The target was an AGAP004197-PA-like protein from Protostomia.

Target sequence: MLHRKADIALIGLAVMGQNLILNMDSKGFVVCAYNRTVDKVTHFLENEAKGTNIIGASSLQDMVNKLKKPRKIMMLVKGKRNVGQHVRAGSIGP

Starting antibody Fv (heavy chain H: and light chain L:, each numbered sequentially): VH: EVQLVESGGDLVKPGGSLKLSCAASRFTFSDYQMSWVRQTPDKRLEWVATILKSGNYKYYPDSVKGRFTISRDNAKNTLYLQMSSLRSEDTAMYYCARRDYTGLPYWGQGTSVTVSS VL: DVVMTQTPLSLPVSLGDQASISCRSSQSVADSSGTNYLHWYLQKPGQSPKVLMYKASNRFSGVSDRFSGSGSGTDFTLKISRVEAEDLGVYFCSQDFQLPFTFGAGTKLELK

None of these antibodies was made or assayed, so every structure and binding effect described is a prediction.

## Step 1: Three CDRs

H:L52F/L:Y37D/L:D96S/L:F97L was computed to be strongly unfavorable relative to the starting baseline. H:Leu52 had packed against the target's helical Thr42, Leu45 and Glu46, L:Tyr37 against Thr37 and Asp39, and L:Phe97 against Thr37, while L:Asp96 had grazed Val38. The variant could not be placed reliably. A carboxylate near target Asp39 may have been repelled, but no substitution was isolated.

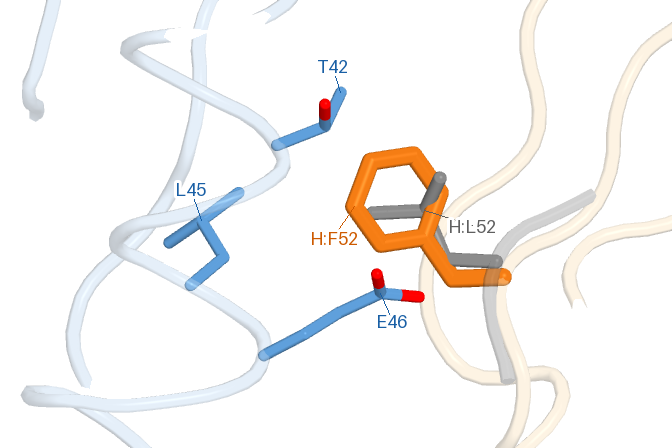
H:L52F overlaid on the baseline pose, with the old side chain gray, the new one orange, and target Thr42, Leu45 and Glu46 blue. These views use one predicted model apiece and draw its polar contacts as dashes; the discussion ignores those that don't recur across predictions.

## Step 2: CDR-H2 and CDR-L3

H:L52F/H:K53R/L:F101I was computed to be highly unfavorable. In the baseline, H:Leu52 and H:Lys53 both met target Glu46, the lysine forming a backbone hydrogen bond, and L:Phe101 rested on target Val38. No dependable binding geometry emerged, so crowding at the helix and poorer coverage of Val38 remained only possibilities.

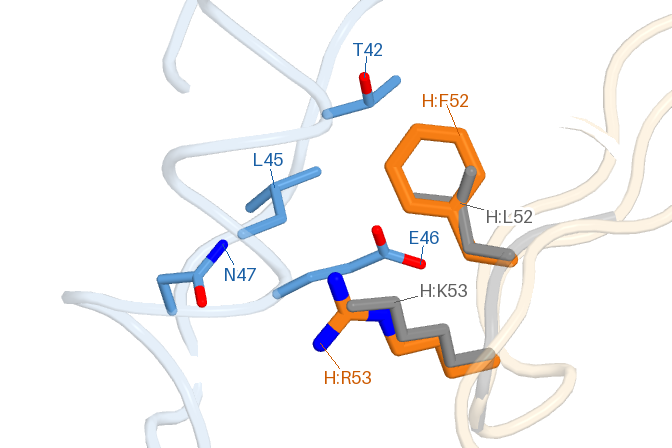
H:L52F/H:K53R overlaid on the baseline pose beside target Thr42, Leu45, Glu46 and Asn47.

## Step 3: Two aromatic positions

The pair H:Y57F/L:F97L was computed to be favorable and became the baseline. Lacking the hydroxyl, H:Phe57 lost a hydrogen bond to the backbone of target Ile54 but still packed against Leu45. L:Leu97 retained the contact with target Thr37 and the backbone-to-backbone hydrogen bond with Val38, and added packing against Arg36. Leucine may have fitted this target loop better, although the two effects were not separated.

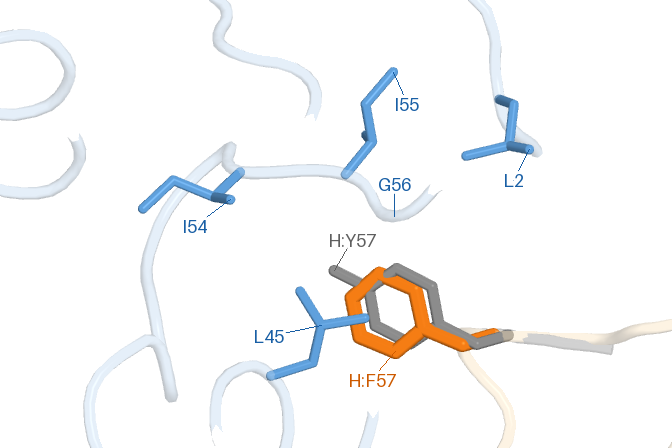
H:Y57F with target Leu2, Leu45, Ile54, Ile55 and Gly56.

## Step 4: CDR-H2 and CDR-L1

H:F57I/L:S28E was computed to be roughly neutral and was not retained. H:Ile57 kept the contact with target Leu45, though H:Leu52 lost its own. L:Glu28 made a backbone hydrogen bond to target Arg36, which serine had only brushed. These changes may have offset each other, or each may have mattered little.

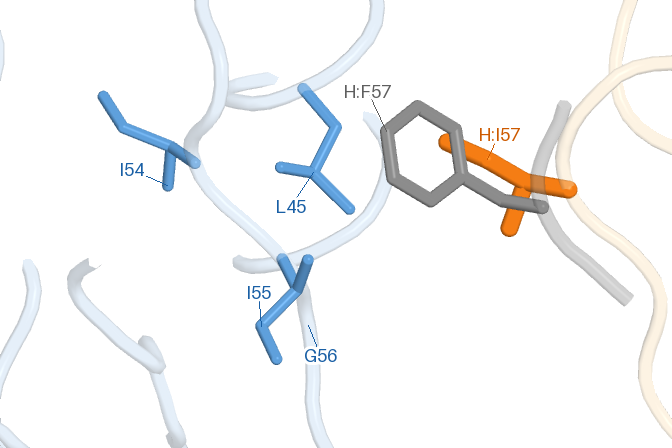
H:F57I with target Leu45, Ile54, Ile55 and Gly56.

## Step 5: Three nonpolar positions

The computed effect of H:L52N/H:F57Y/L:L97A was strongly unfavorable. Polar asparagine replaced the leucine lying against the target helix, and alanine removed most of the side chain that had met target Arg36 and Thr37. The complex could not be modelled with confidence. Lost nonpolar packing seemed a likelier cause than the return of the original H:Tyr57.

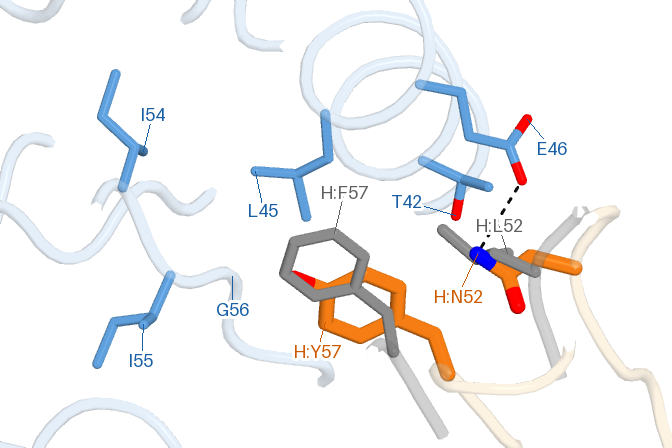
H:L52N/H:F57Y with target Thr42, Leu45, Glu46, Ile54, Ile55 and Gly56.

## Step 6: CDR-L2 and CDR-L3

L:F60Y/L:Q98R was computed to be very unfavorable. L:Gln98 had both hydrogen-bonded to and packed against target Arg36, whereas L:Phe60 had no persistent target contact. Placing one arginine beside another plausibly caused repulsion, though there was no reliable pose to confirm it.

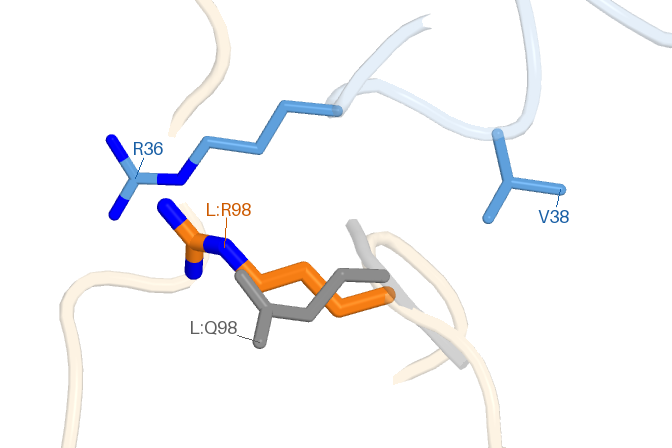
L:Q98R with target Arg36 and Val38.

## Step 7: CDR-H1 and two light-chain loops

Together, H:Q33H/L:Y37N/L:L99V were computed to be strongly unfavorable. H:His33 packed against target Glu46 where glutamine had hydrogen-bonded, and L:Asn37 lost the tyrosine's packing against target Asp39. L:Val99 kept the contacts with target Val38 and Ser58. A new hydrogen bond from H:Ser54 to Glu46 and packing of H:Tyr59 against Val38 apparently did not compensate.

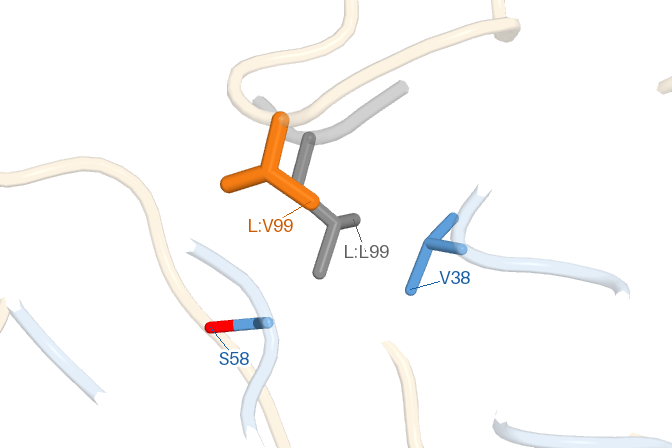
L:L99V with target Val38 and Ser58.

## Step 8: A CDR-H2 pair

H:L52R/H:F57Y was computed to be highly unfavorable, and the variant had no well-defined placement. Tyrosine had already been accommodated beside target Leu45 in the starting design. Suspicion therefore fell on H:Arg52, whose long, charged side chain probably suited the leucine's site against target Thr42, Leu45 and Glu46 poorly, despite the nearby acid.

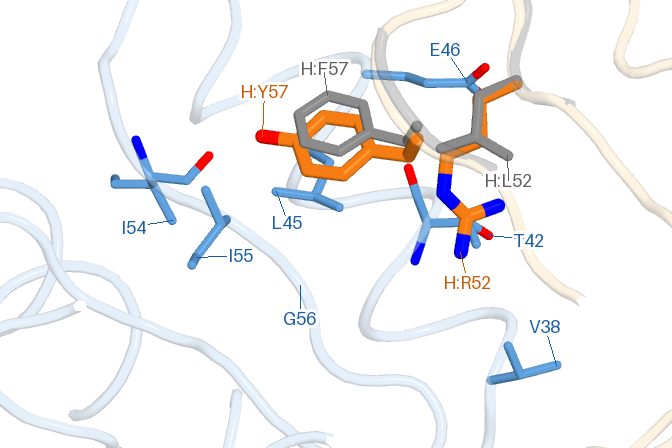
H:L52R/H:F57Y overlaid on the baseline pose beside target Val38, Thr42, Leu45, Glu46, Ile54, Ile55 and Gly56.

## Step 9: A CDR-L1 pair

For L:D31Y/L:Y37R, the computed effect was strongly unfavorable. L:Asp31 had lightly touched target Thr37, and L:Tyr37 had lain against Asp39. Arginine could in principle pair with that aspartate, but no trustworthy complex was obtained. The flat tyrosine ring may have mattered more there than a complementary charge.

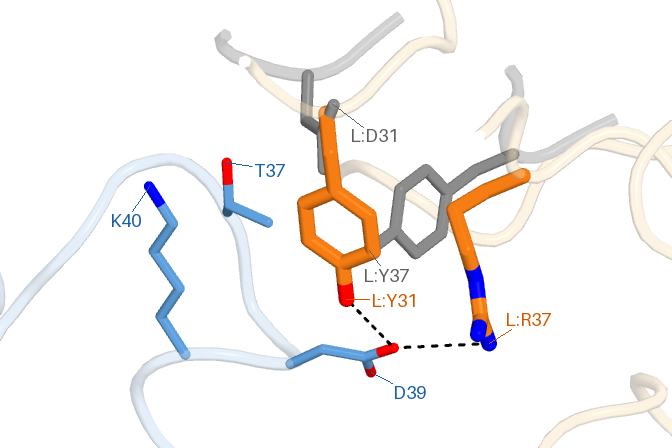
L:D31Y/L:Y37R with target Thr37, Asp39 and Lys40.

## Step 10: Two rings and an acid

H:F57Y/L:S33D/L:L99F was computed to be favorable, and all three substitutions were carried forward. H:Tyr57 regained its hydrogen bond to the backbone of target Ile54. L:Asp33 just reached target Lys40, where serine had made no steady contact, and L:Phe99 took over the leucine's packing against target Val38 and Ser58. H:Tyr59 lost contact with target Thr42. The hydrogen bond, charge attraction and larger nonpolar surface could each have contributed.

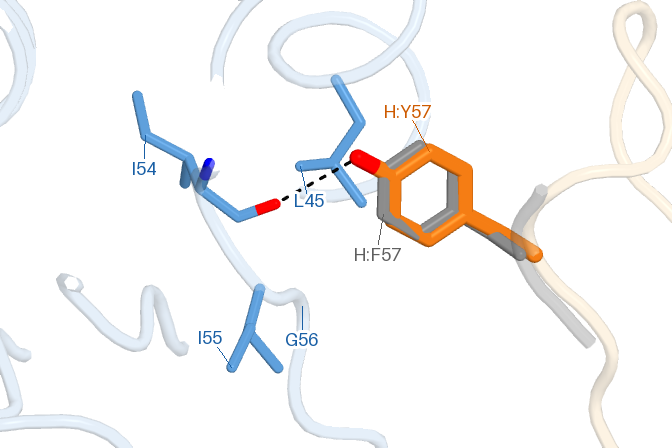
H:F57Y with target Leu45, Ile54, Ile55 and Gly56.

## Step 11: Three light-chain aromatics

Against the new baseline, L:D31Y/L:D96F/L:Q98W was computed to be very unfavorable. L:Asp31 had packed against target Thr37, L:Asp96 had skimmed Val38, and L:Gln98 had hydrogen-bonded to Arg36. The variant's pose was uncertain. Three large rings may have crowded this stretch while removing polar groups suited to its basic residues.

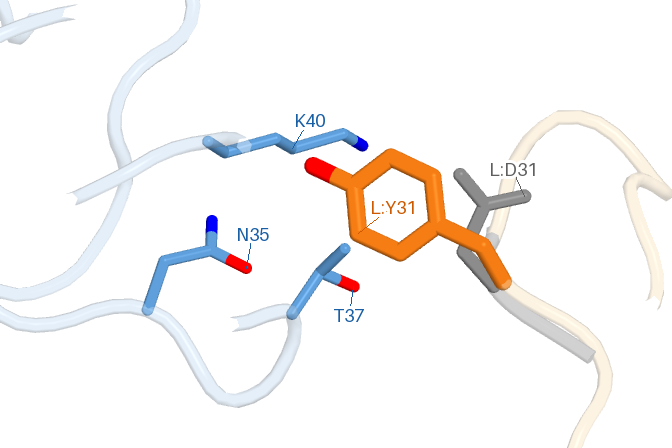
L:D31Y overlaid on the baseline pose beside target Asn35, Thr37 and Lys40.

## Step 12: CDR-H2 and adjacent CDR-L3 positions

H:Y59N/L:D96G/L:L97H was computed to be unfavorable. H:Asn59 still met target Ser58, and L:Gly96 remained marginal to Val38. L:His97 kept the backbone bond with Val38 and added a hydrogen bond to Thr37, but gave up packing against Arg36. Elsewhere, H:Lys53 gained a salt bridge with target Glu46 and H:Tyr57 packed more widely, while H:Gln33 and H:Tyr57 lost hydrogen bonds to target Thr42 and Ile54, respectively. The losses apparently outweighed the gains.

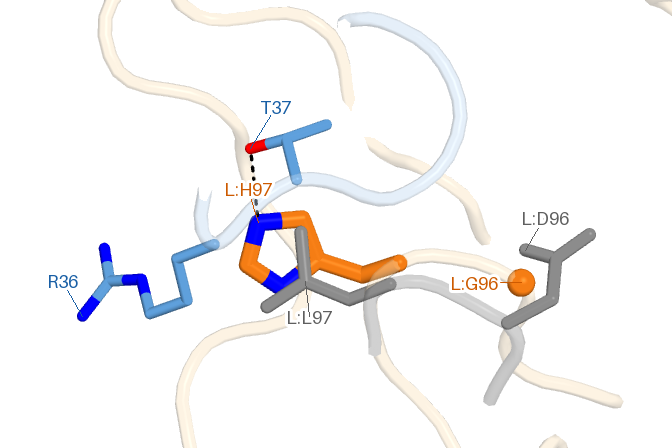
L:L97H/L:D96G with target Arg36 and Thr37.

## Step 13: CDR-H1 and CDR-L1

The computed effect of H:Q33H/L:A30L was essentially neutral, leaving the baseline in place. H:His33 only grazed target Thr42 and Glu46, both hydrogen-bond partners of the glutamine, and L:Leu30 touched target Arg36 as lightly as alanine had. Glu46 gained hydrogen bonds from H:Ser54 and packing from H:Tyr57. This perhaps balanced the losses, which included hydrogen bonds from H:Lys53, H:Tyr57 and L:Ser32 to target Glu46, Ile54 and Lys40, respectively.

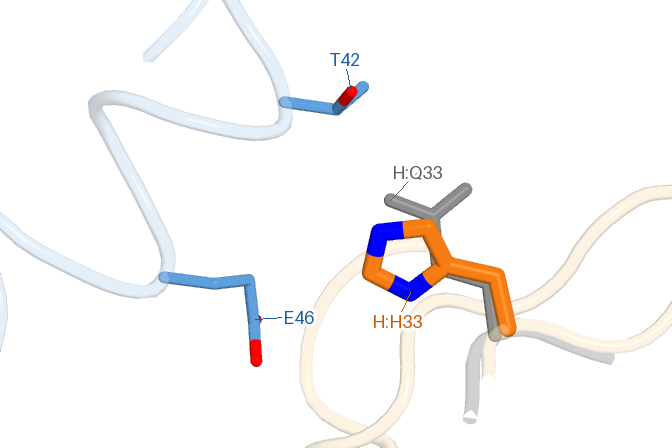
H:Q33H with target Thr42 and Glu46.

## Step 14: Three compact side chains

H:Q33N/H:Y57V/L:D31T was computed to be strongly unfavorable and gave no credible pose. Asparagine may have been too short for the glutamine's hydrogen bonds to target Thr42 and Glu46. Valine lacked the tyrosine's reach toward target Leu45 and Ile54, and threonine removed a negative charge beside target Thr37. Their individual costs were unresolved.

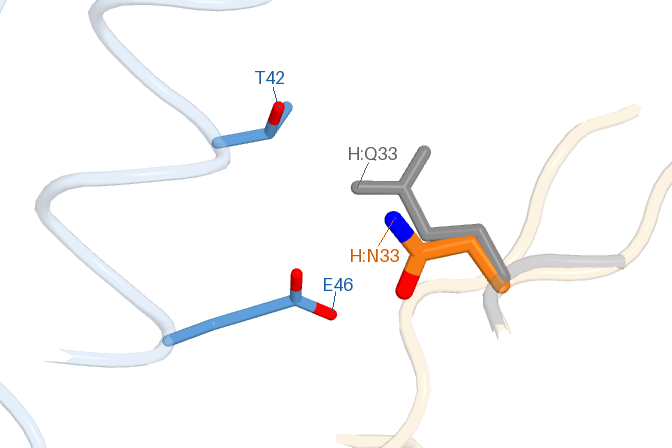
H:Q33N overlaid on the baseline pose beside target Thr42 and Glu46.

## Step 15: Light-chain ring positions

The combination L:Y37Q/L:F99L/L:F101L was computed to be highly unfavorable. L:Gln37 scarcely reached target Asp39, whereas tyrosine had covered both Thr37 and Asp39. L:Leu99 still met target Val38 and Ser58, but L:Leu101 lost Val38, and L:Ser32 lost its hydrogen bond to target Lys40. The rings of L:Tyr37 and L:Phe101 probably filled space that their replacements could not.

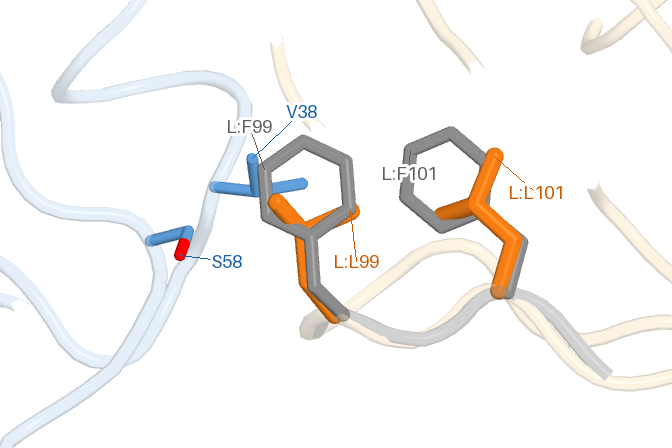
L:F99L/L:F101L with target Val38 and Ser58.

## Step 16: Two substitutions per chain

H:Q33H/H:N56I/L:A30L/L:S32D was computed to be favorable and became the baseline. The heavy chain rearranged as in step 13, with H:Ser54 hydrogen-bonding to target Glu46 in place of H:Gln33 and H:Lys53. L:Leu30 now formed a backbone hydrogen bond to target Arg36, while L:Asp32 lost the serine's bond to Lys40.

Because H:Q33H/L:A30L alone had been neutral, the gain appeared to require H:N56I, L:S32D or both. Neither new residue contacted the target steadily, so their contacts did not explain it. Longer-range attraction between an acidic CDR-L1 and the target's basic residues was one possibility.

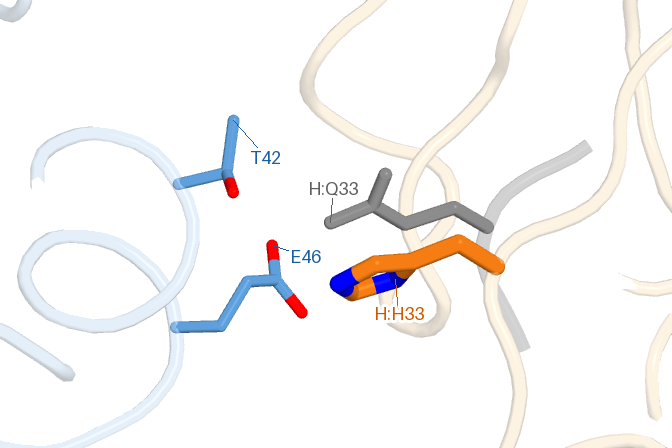
H:Q33H beside target Thr42 and Glu46.

## Step 17: Four smaller side chains

H:L52T/H:S54A/H:Y57L/L:Y37G was computed to be very unfavorable, with no reliable bound arrangement. Alanine removed the H:Ser54 hydroxyl that had bonded to target Glu46, and glycine removed the ring covering target Thr37 and Asp39. Replacing H:Leu52 and H:Tyr57 probably also thinned the packing along target Thr42, Leu45 and Glu46.

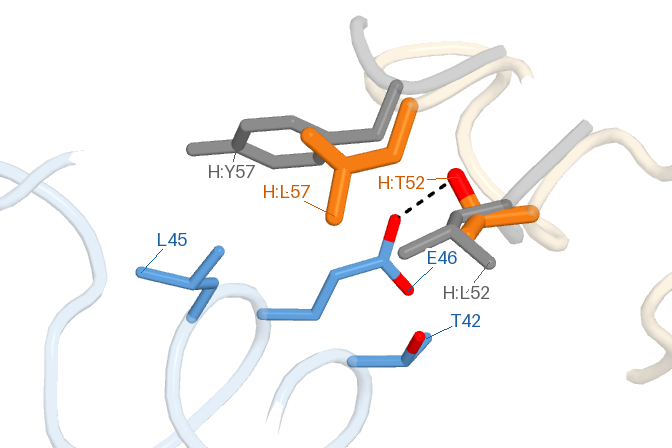
H:Y57L/H:L52T with target Thr42, Leu45 and Glu46.

## Step 18: Adjacent CDR-H2 positions

The effect of H:L52F/H:K53N was computed to be strongly unfavorable. Like their predecessors, H:Phe52 packed against target Thr42 and Glu46, and H:Asn53 against Glu46. H:His33 replaced H:Tyr59 in packing against Thr42, while H:Tyr57 and L:Asp31 gained hydrogen bonds to target Ile54 and Thr37, respectively. These contacts did not account for the result.

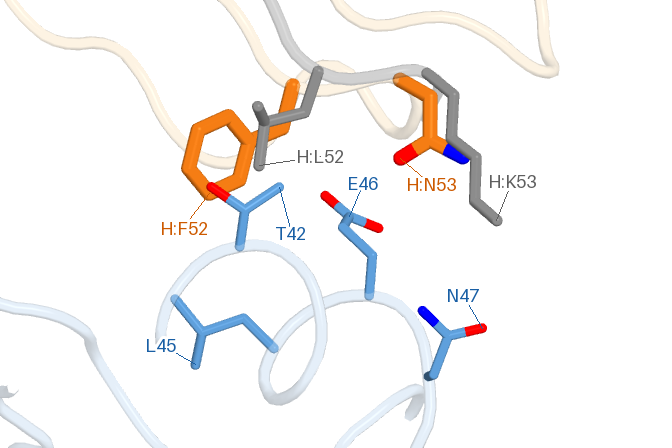
H:L52F/H:K53N with target Thr42, Leu45, Glu46 and Asn47.

## Final design and target preferences

The best design was the baseline from step 16: VH: EVQLVESGGDLVKPGGSLKLSCAASRFTFSDYHMSWVRQTPDKRLEWVATILKSGIYKYYPDSVKGRFTISRDNAKNTLYLQMSSLRSEDTAMYYCARRDYTGLPYWGQGTSVTVSS VL: DVVMTQTPLSLPVSLGDQASISCRSSQSVLDDDGTNYLHWYLQKPGQSPKVLMYKASNRFSGVSDRFSGSGSGTDFTLKISRVEAEDLGVYFCSQDLQFPFTFGAGTKLELK

It carried H:Q33H/H:N56I/L:A30L/L:S32D/L:S33D/L:F97L/L:L99F and was computed to be far more favorable than the starting Fv. Its interface was modelled with moderate confidence.

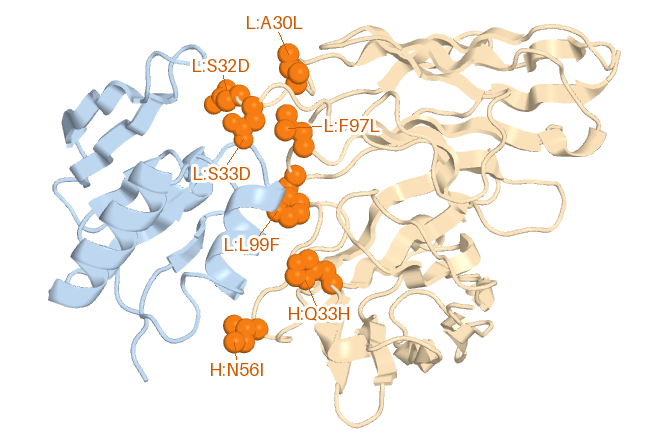
The final complex, with the target pale blue, the binder pale orange, and side chains differing from the start as orange spheres.

Along target Arg36 to Lys40, the predictions favored nonpolar packing edged by polar groups. L:Phe99 and L:Phe101 covered Val38, L:Leu97 lay against Arg36 and Thr37 while bonding to the Val38 backbone, and L:Tyr37 covered Thr37 and Asp39. Neutral L:Gln98 and the CDR-L1 backbone hydrogen-bonded to Arg36. Charges were complementary: H:Arg99 paired with target Asp39, L:Asp31 with Lys40, and L:Asp33 with Lys40 and Lys78.

Further along the target helix, they favored a medium-sized aliphatic residue, H:Leu52, against Thr42 and Glu46, and the H:Ser54 hydroxyl beside Glu46. H:Tyr59 spanned target Thr42 and Ser58, while heavy-chain position 57 accepted tyrosine, phenylalanine or isoleucine against Leu45.

The predictions argued against replacing H:Leu52, removing the rings of L:Tyr37 or L:Phe101, or exchanging L:Gln98 for a bulky or positive residue. Every such variant was computed to be strongly unfavorable, although each also carried other substitutions.